# Nanobody mutations against fatty acid-binding protein 2

The target is fatty acid-binding protein 2 from Obtectomera.

Target sequence: MAFEGKVYVHDRDENFEGFVATLGLTEDKLEKLKNYKPKFKLEKNGDTYTMTSFSDSRNNVVTFKLNEEFDEAVMDGRAAKTTFTLDGNTLTQVQKFEIGTITTKREFFDDKLIATINRSGWDGTAVRYYKA

The site spans two helical stretches, target E17–L23 and E27–K34, and nearby strand and loop residues, including R119 and G121–D123. The binder is a nanobody, numbered sequentially along its chain rather than by an antibody scheme.

Starting sequence, the first working design: QVQLQESGGGLVQAGGSLRLSCAASGSISSIPAMGWYRQAPGKEREFVAAIIRSGLTFYADSVKGRFTISRDNAKNTVYLQMNSLKPEDTAVYYCAVGKRLGYDADYWGQGTQVTVSS

Modelled complex:
């Protein structure tokens, strides 16, 4: 898989601020997200995937199996019913919240990662670009 | 306990400018977040711009470089300077203030119509 052995470093964004502004975040979370430019890694071990985001302040780790819904703890105590699917080089994360759904499609290439974010109730699209 | 008074909307030709204002009054302490959202006919409400107490700003990409948000903390007032207006900017613009940004902002204005003719 193209992602194996790679760390993807944040490069640039399109409309990420527009997406963040839909999330109901407090002032301190907004300040943290303005400068949030993580490194990203995906690892597969058997049928289990581990997705890691690295930043100066904190690592975030999510472990999952494909096509199995699980309870994902999200910041501020909110929870999502989350499912990951994989089609070719594209990993799709669907997070279902009480008030809406966030869909993130991650396309893994040898030299880059492109993450496209959509949200129910928002007709915009955000894109985060990473380099390997 | 907070009332929002929006002003500055209207009809303008493409390429023109408008300045929106939103004054907050009532039971007021320092307001953490202030912002503007808009809703065009047949579309969902979308984020335009926001500013927090520190002066940090957020913009939708569709307005970045054309719109400028600012605030006067002494007057509890937020402004949106809208330059190089396009027909696509036609919408009802809503002021929103509170502890959080998003659909669940604590207080919303009643909206002001902006119409950009070609």

All structures and binding effects here are computed, not measured, and may be mistaken.

## Candidate 1: I52F and Y103A

Note on I52F with Y103A: predicted binding goes up sharply. In CDR2, I52 lies against target E27 and E31, whereas F52 meets E27 and L30, a good hydrophobic partner for a ring. In CDR3, Y103 grazes target T22, R119, G121 and W122, and A103 grazes G121–D123.

The pose shifts: binder S54 gains hydrogen bonds to target E27, while binder R53 loses its salt bridge there. Neither mutation can be credited alone, and both enter the working design.

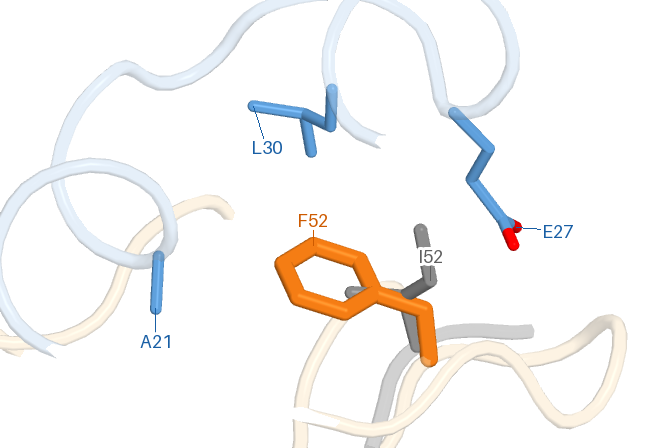
I52F near target A21, E27 and L30, with the old binder laid onto the new pose (old side chain gray, new orange, target blue). Here and below, any dashes link polar atoms that lie close in one sampled model; the text follows the consensus of the predictions, so the two can differ.

## Candidate 2: F58A and R100K

The way I see it, F58A with R100K is a large loss for predicted binding. CDR2's F58 rests against target E17, V20, A21, L30 and K34, bridging both helices. CDR3's R100 touches target T22, near the like-charged R119. The candidate has no reliable pose. Removing the ring plausibly empties a hydrophobic patch, though R100K may contribute.

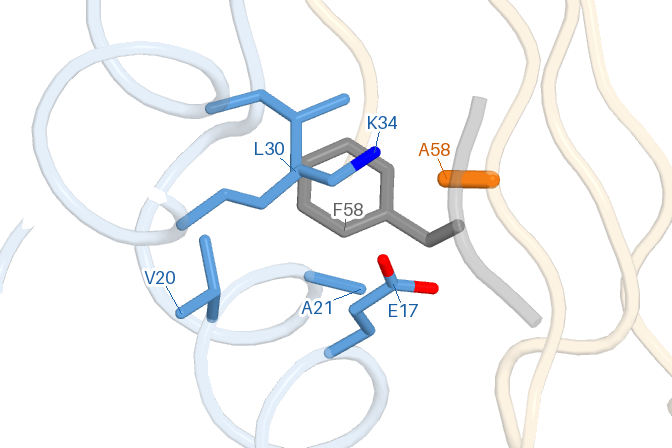
F58A with target E17, V20, A21, L30 and K34.

## Candidate 3: R53N and F58K

With R53N and F58K in place, modelled binding is much weaker than for the working design. CDR2's R53 only brushes target E27, so suspicion falls on F58K, which would put a charge beside target V20, L30 and K34. With no dependable pose, that remains an inference.

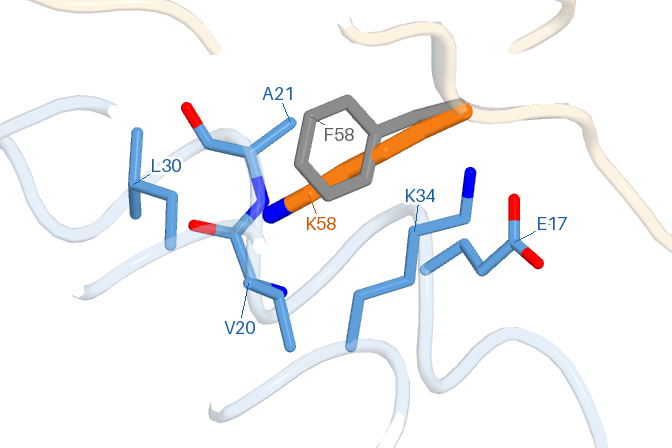
F58K laid onto the earlier pose, with target E17, V20, A21, L30 and K34.

## Candidate 4: F58I and D104S

Here the F58I/D104S variant is assessed, and its predicted binding is far below the working design's. Isoleucine is hydrophobic but may not span the helices as F58 does. In CDR3, serine lacks the charge behind D104's salt bridge to target R119. The placement is uncertain, and either mutation could be responsible.

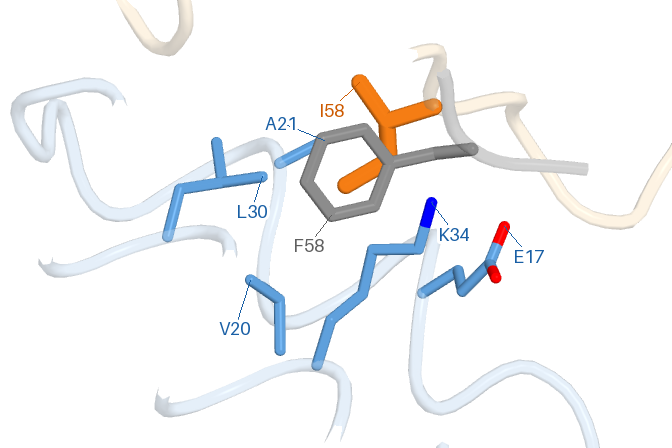
F58I with target E17, V20, A21, L30 and K34.

## Candidate 5: L101F

Note on L101F: computed binding rises substantially. CDR3's L101 makes a backbone-to-backbone hydrogen bond with target A21. F101 keeps it and also nestles against that alanine, whose small side chain probably leaves room for a ring.

Elsewhere, binder F52 reaches target A21, binder K99 meets target G24, and framework Y37 hydrogen-bonds to target W122, suggesting a snugger fit overall. L101F joins the working design.

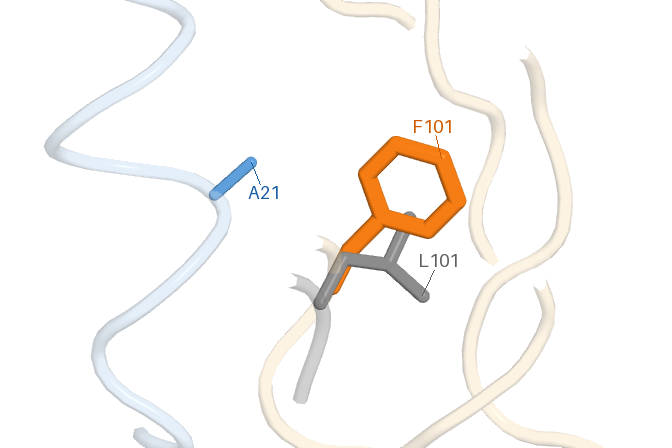
L101F beside target A21.

## Candidate 6: S54R

To my eye, S54R is a non-event for predicted binding. CDR2's S54 hydrogen-bonds to target E27 through both backbone and side chain. R54 keeps the backbone bond and leans against E27 without forming a salt bridge, while binder F58 loses touch with target L30. The gains and losses may cancel, and S54 stays.

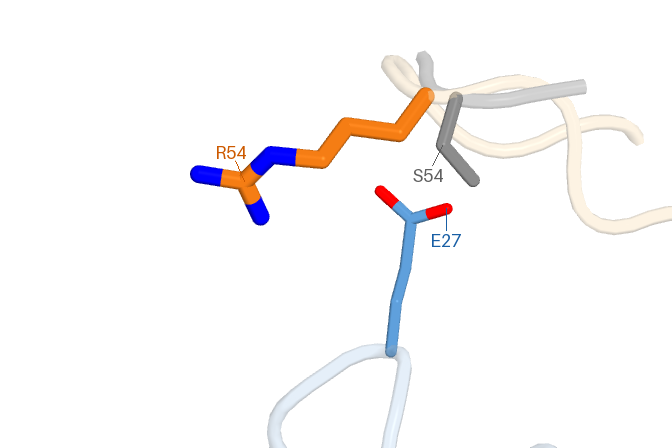
S54R beside target E27.

## Candidate 7: R53G

With R53G in place, expected binding is about the same as for the working design. Arginine and glycine alike only skim target E27, so this side chain appears to add little. The salt bridge from framework R45 to target D123 disappears at no evident cost. The working design keeps R53.

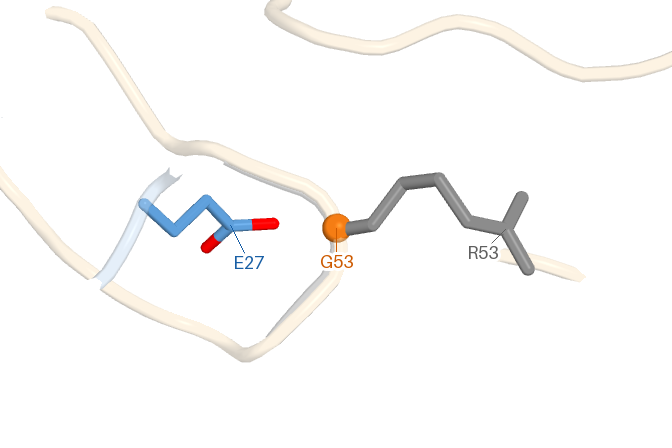
R53G beside target E27.

## Candidate 8: L56N and A103Y

For the L56N/A103Y variant, predicted binding is far weaker than the working design's. CDR2's L56 lies along target E27 and E31, and binder A103 now sits against target T22. No convincing pose emerges. Asparagine offers less nonpolar surface and the restored tyrosine may crowd T22, but their effects cannot be separated.

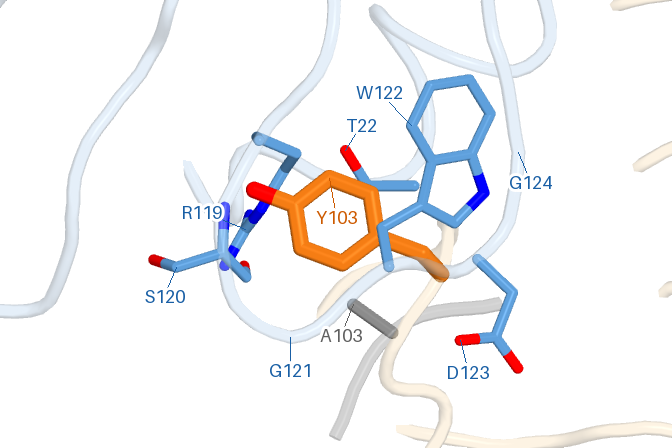
A103Y laid onto the earlier pose, with target T22 and R119–G124.

## Candidate 9: S54Q

Note on S54Q: modelled binding drops steeply. The candidate has no trustworthy pose in which to look for S54's hydrogen bonds to target E27. Glutamine can also donate hydrogen bonds, and the longer arginine is tolerated, so neither polarity nor size accounts for this. The contacts leave it unexplained.

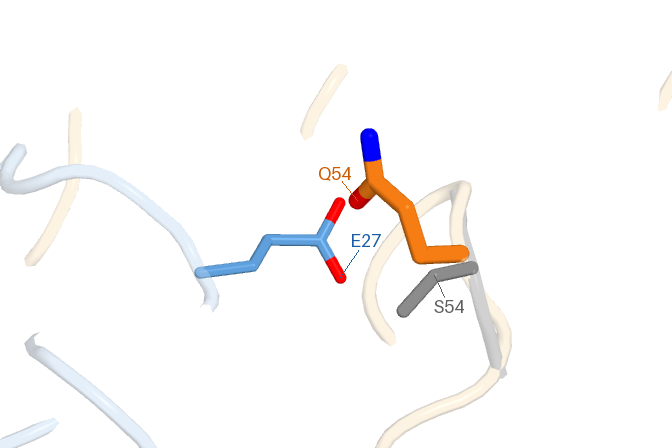
S54Q laid onto the earlier pose, beside target E27.

## Candidate 10: L56Y and R100N

As I read it, L56Y with R100N is a major loss for predicted binding. Tyrosine may be too bulky where L56 meets target E27 and E31. Asparagine may be too short to replace R100's contacts with target T22 and I99. The binder cannot be placed reliably, so both ideas are tentative.

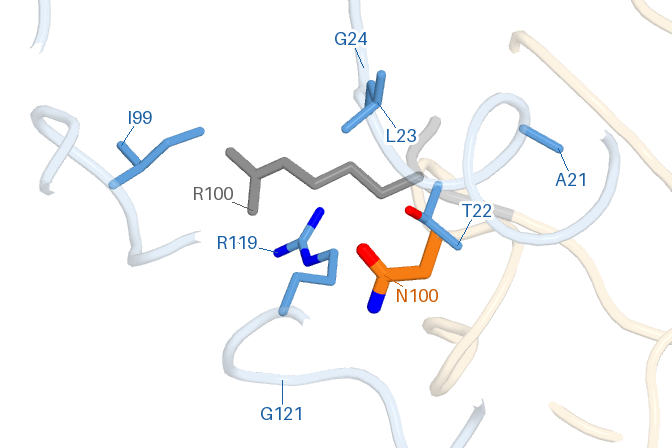
R100N laid onto the earlier pose, with target A21–G24, I99, R119 and G121.

## Candidate 11: F52Y and L56F

With F52Y and L56F in place, computed binding falls well below the working design's. F52 sits among target A21, E27 and L30, where an added hydroxyl might be buried without a partner. F56 brings a rigid ring to leucine's place by target E27 and E31. No firm pose shows which matters more.

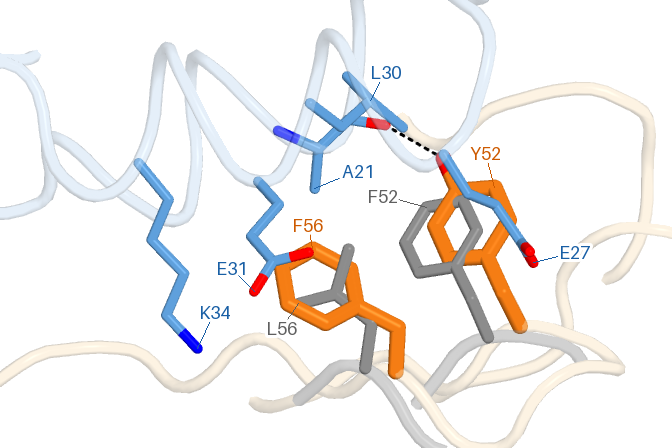
F52Y and L56F with target A21, E27, L30, E31 and K34.

## Candidate 12: R53K

The R53K variant's predicted binding is on par with the working design's. Where R53 barely reaches target E27, K53 makes a backbone hydrogen bond to it, and binder R45 again loses its salt bridge to target D123. As with glycine, side-chain identity seems unimportant here. R53K is not carried forward.

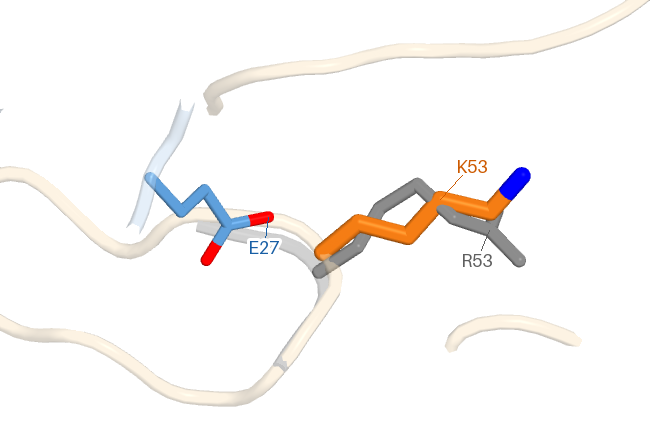
R53K beside target E27.

## Candidate 13: L56N and Y59H

Note on L56N with Y59H: expected binding goes down heavily. CDR2's Y59 hydrogen-bonds to target E17 through its backbone, which histidine could also do. That points toward the loss of L56's contacts with target E27 and E31, although the pose is unresolved and L56N is not tested alone.

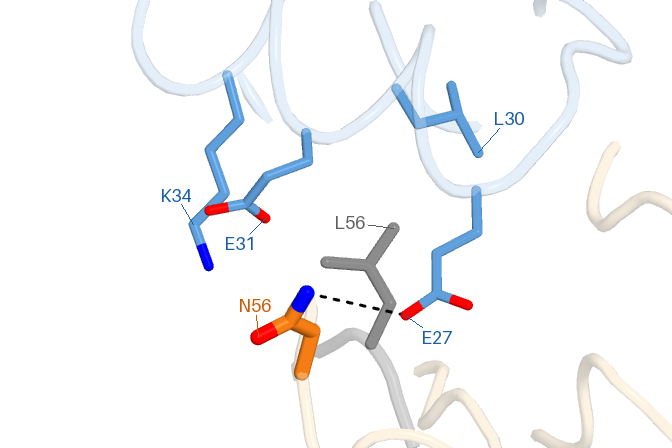
L56N with target E27, L30, E31 and K34.

## Candidate 14: A103F

The way I see it, A103F is a severe loss for predicted binding. A103 fits against target T22, but F103 finds no lasting contact. The pose shifts, and binder R45, K99 and R100 lose their contacts with target D123, G24 and T22, respectively. A ring probably does not fit here, consistent with both candidates that exchange alanine and tyrosine.

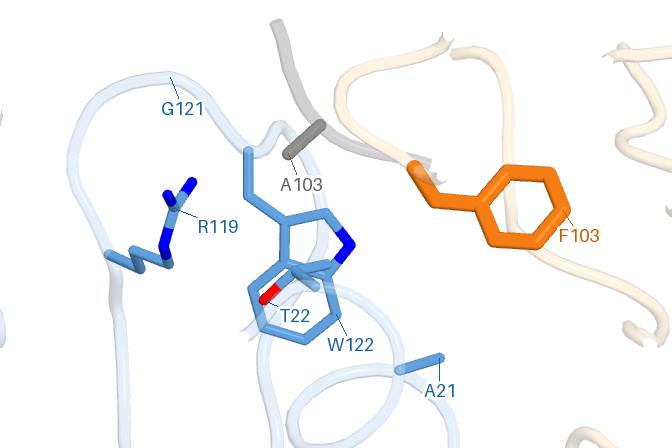
A103F with target A21, T22, R119, G121 and W122.

## Candidate 15: T57G

With T57G in place, modelled binding is much weaker than for the working design. This CDR2 position keeps its backbone hydrogen bond to target K34, so the local contact does not explain the drop. Farther away, binder R45 loses its salt bridge, K99 leaves target G24, and D104 no longer rests against target G121. Glycine may loosen CDR2 and unsettle the wider interface.

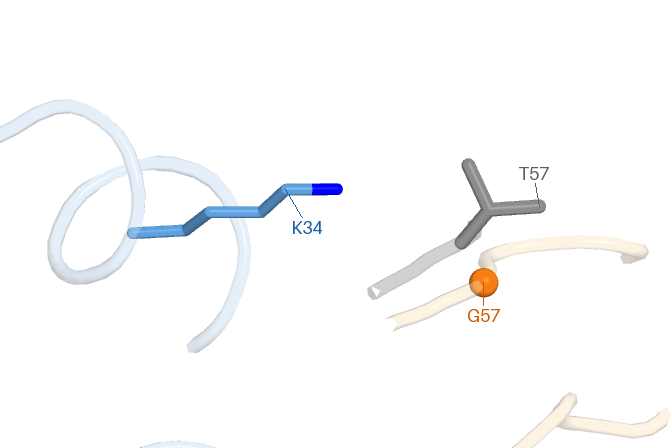
T57G beside target K34.

## What the target wants

The best design is candidate 5, carrying I52F, Y103A and L101F, and is predicted to bind far better than the start.

Final sequence: QVQLQESGGGLVQAGGSLRLSCAASGSISSIPAMGWYRQAPGKEREFVAAIFRSGLTFYADSVKGRFTISRDNAKNTVYLQMNSLKPEDTAVYYCAVGKRFGADADYWGQGTQVTVSS

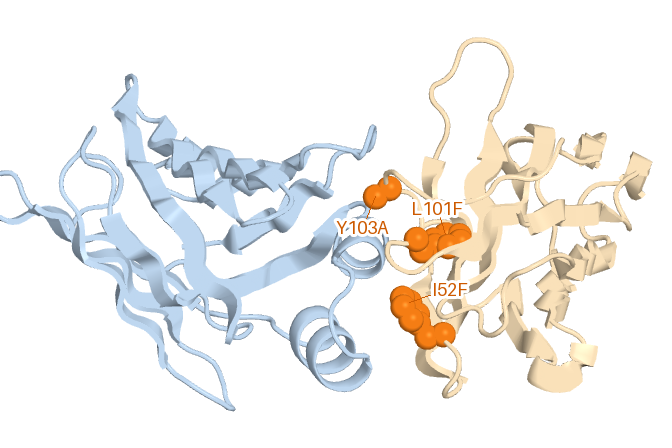
The final complex, target pale blue and binder pale orange, with side chains that differ from the start as orange spheres.

The predictions favor phenylalanines at binder 52, 58 and 101, covering the hydrophobic helical surface around target V20, A21 and L30. They also favor a small residue at 103 against target T22, threonine over glycine at 57, and keeping L56 and R100. The evidence is clearest for 57, 101 and 103, which are each mutated alone.

Polar contacts surround this core: binder S54 with target E27, Y59 and K64 with E17, Y37 with W122, and D104 with R119. Position 53 tolerates glycine or lysine, and extra positive charge at 54 brings no predicted gain.

The predictions argue against rings at 103, glutamine at 54 and glycine at 57. Less certainly, because these mutations come in pairs, they argue against replacing F58, adding a hydroxyl at 52, or putting asparagine or an aromatic residue at 56.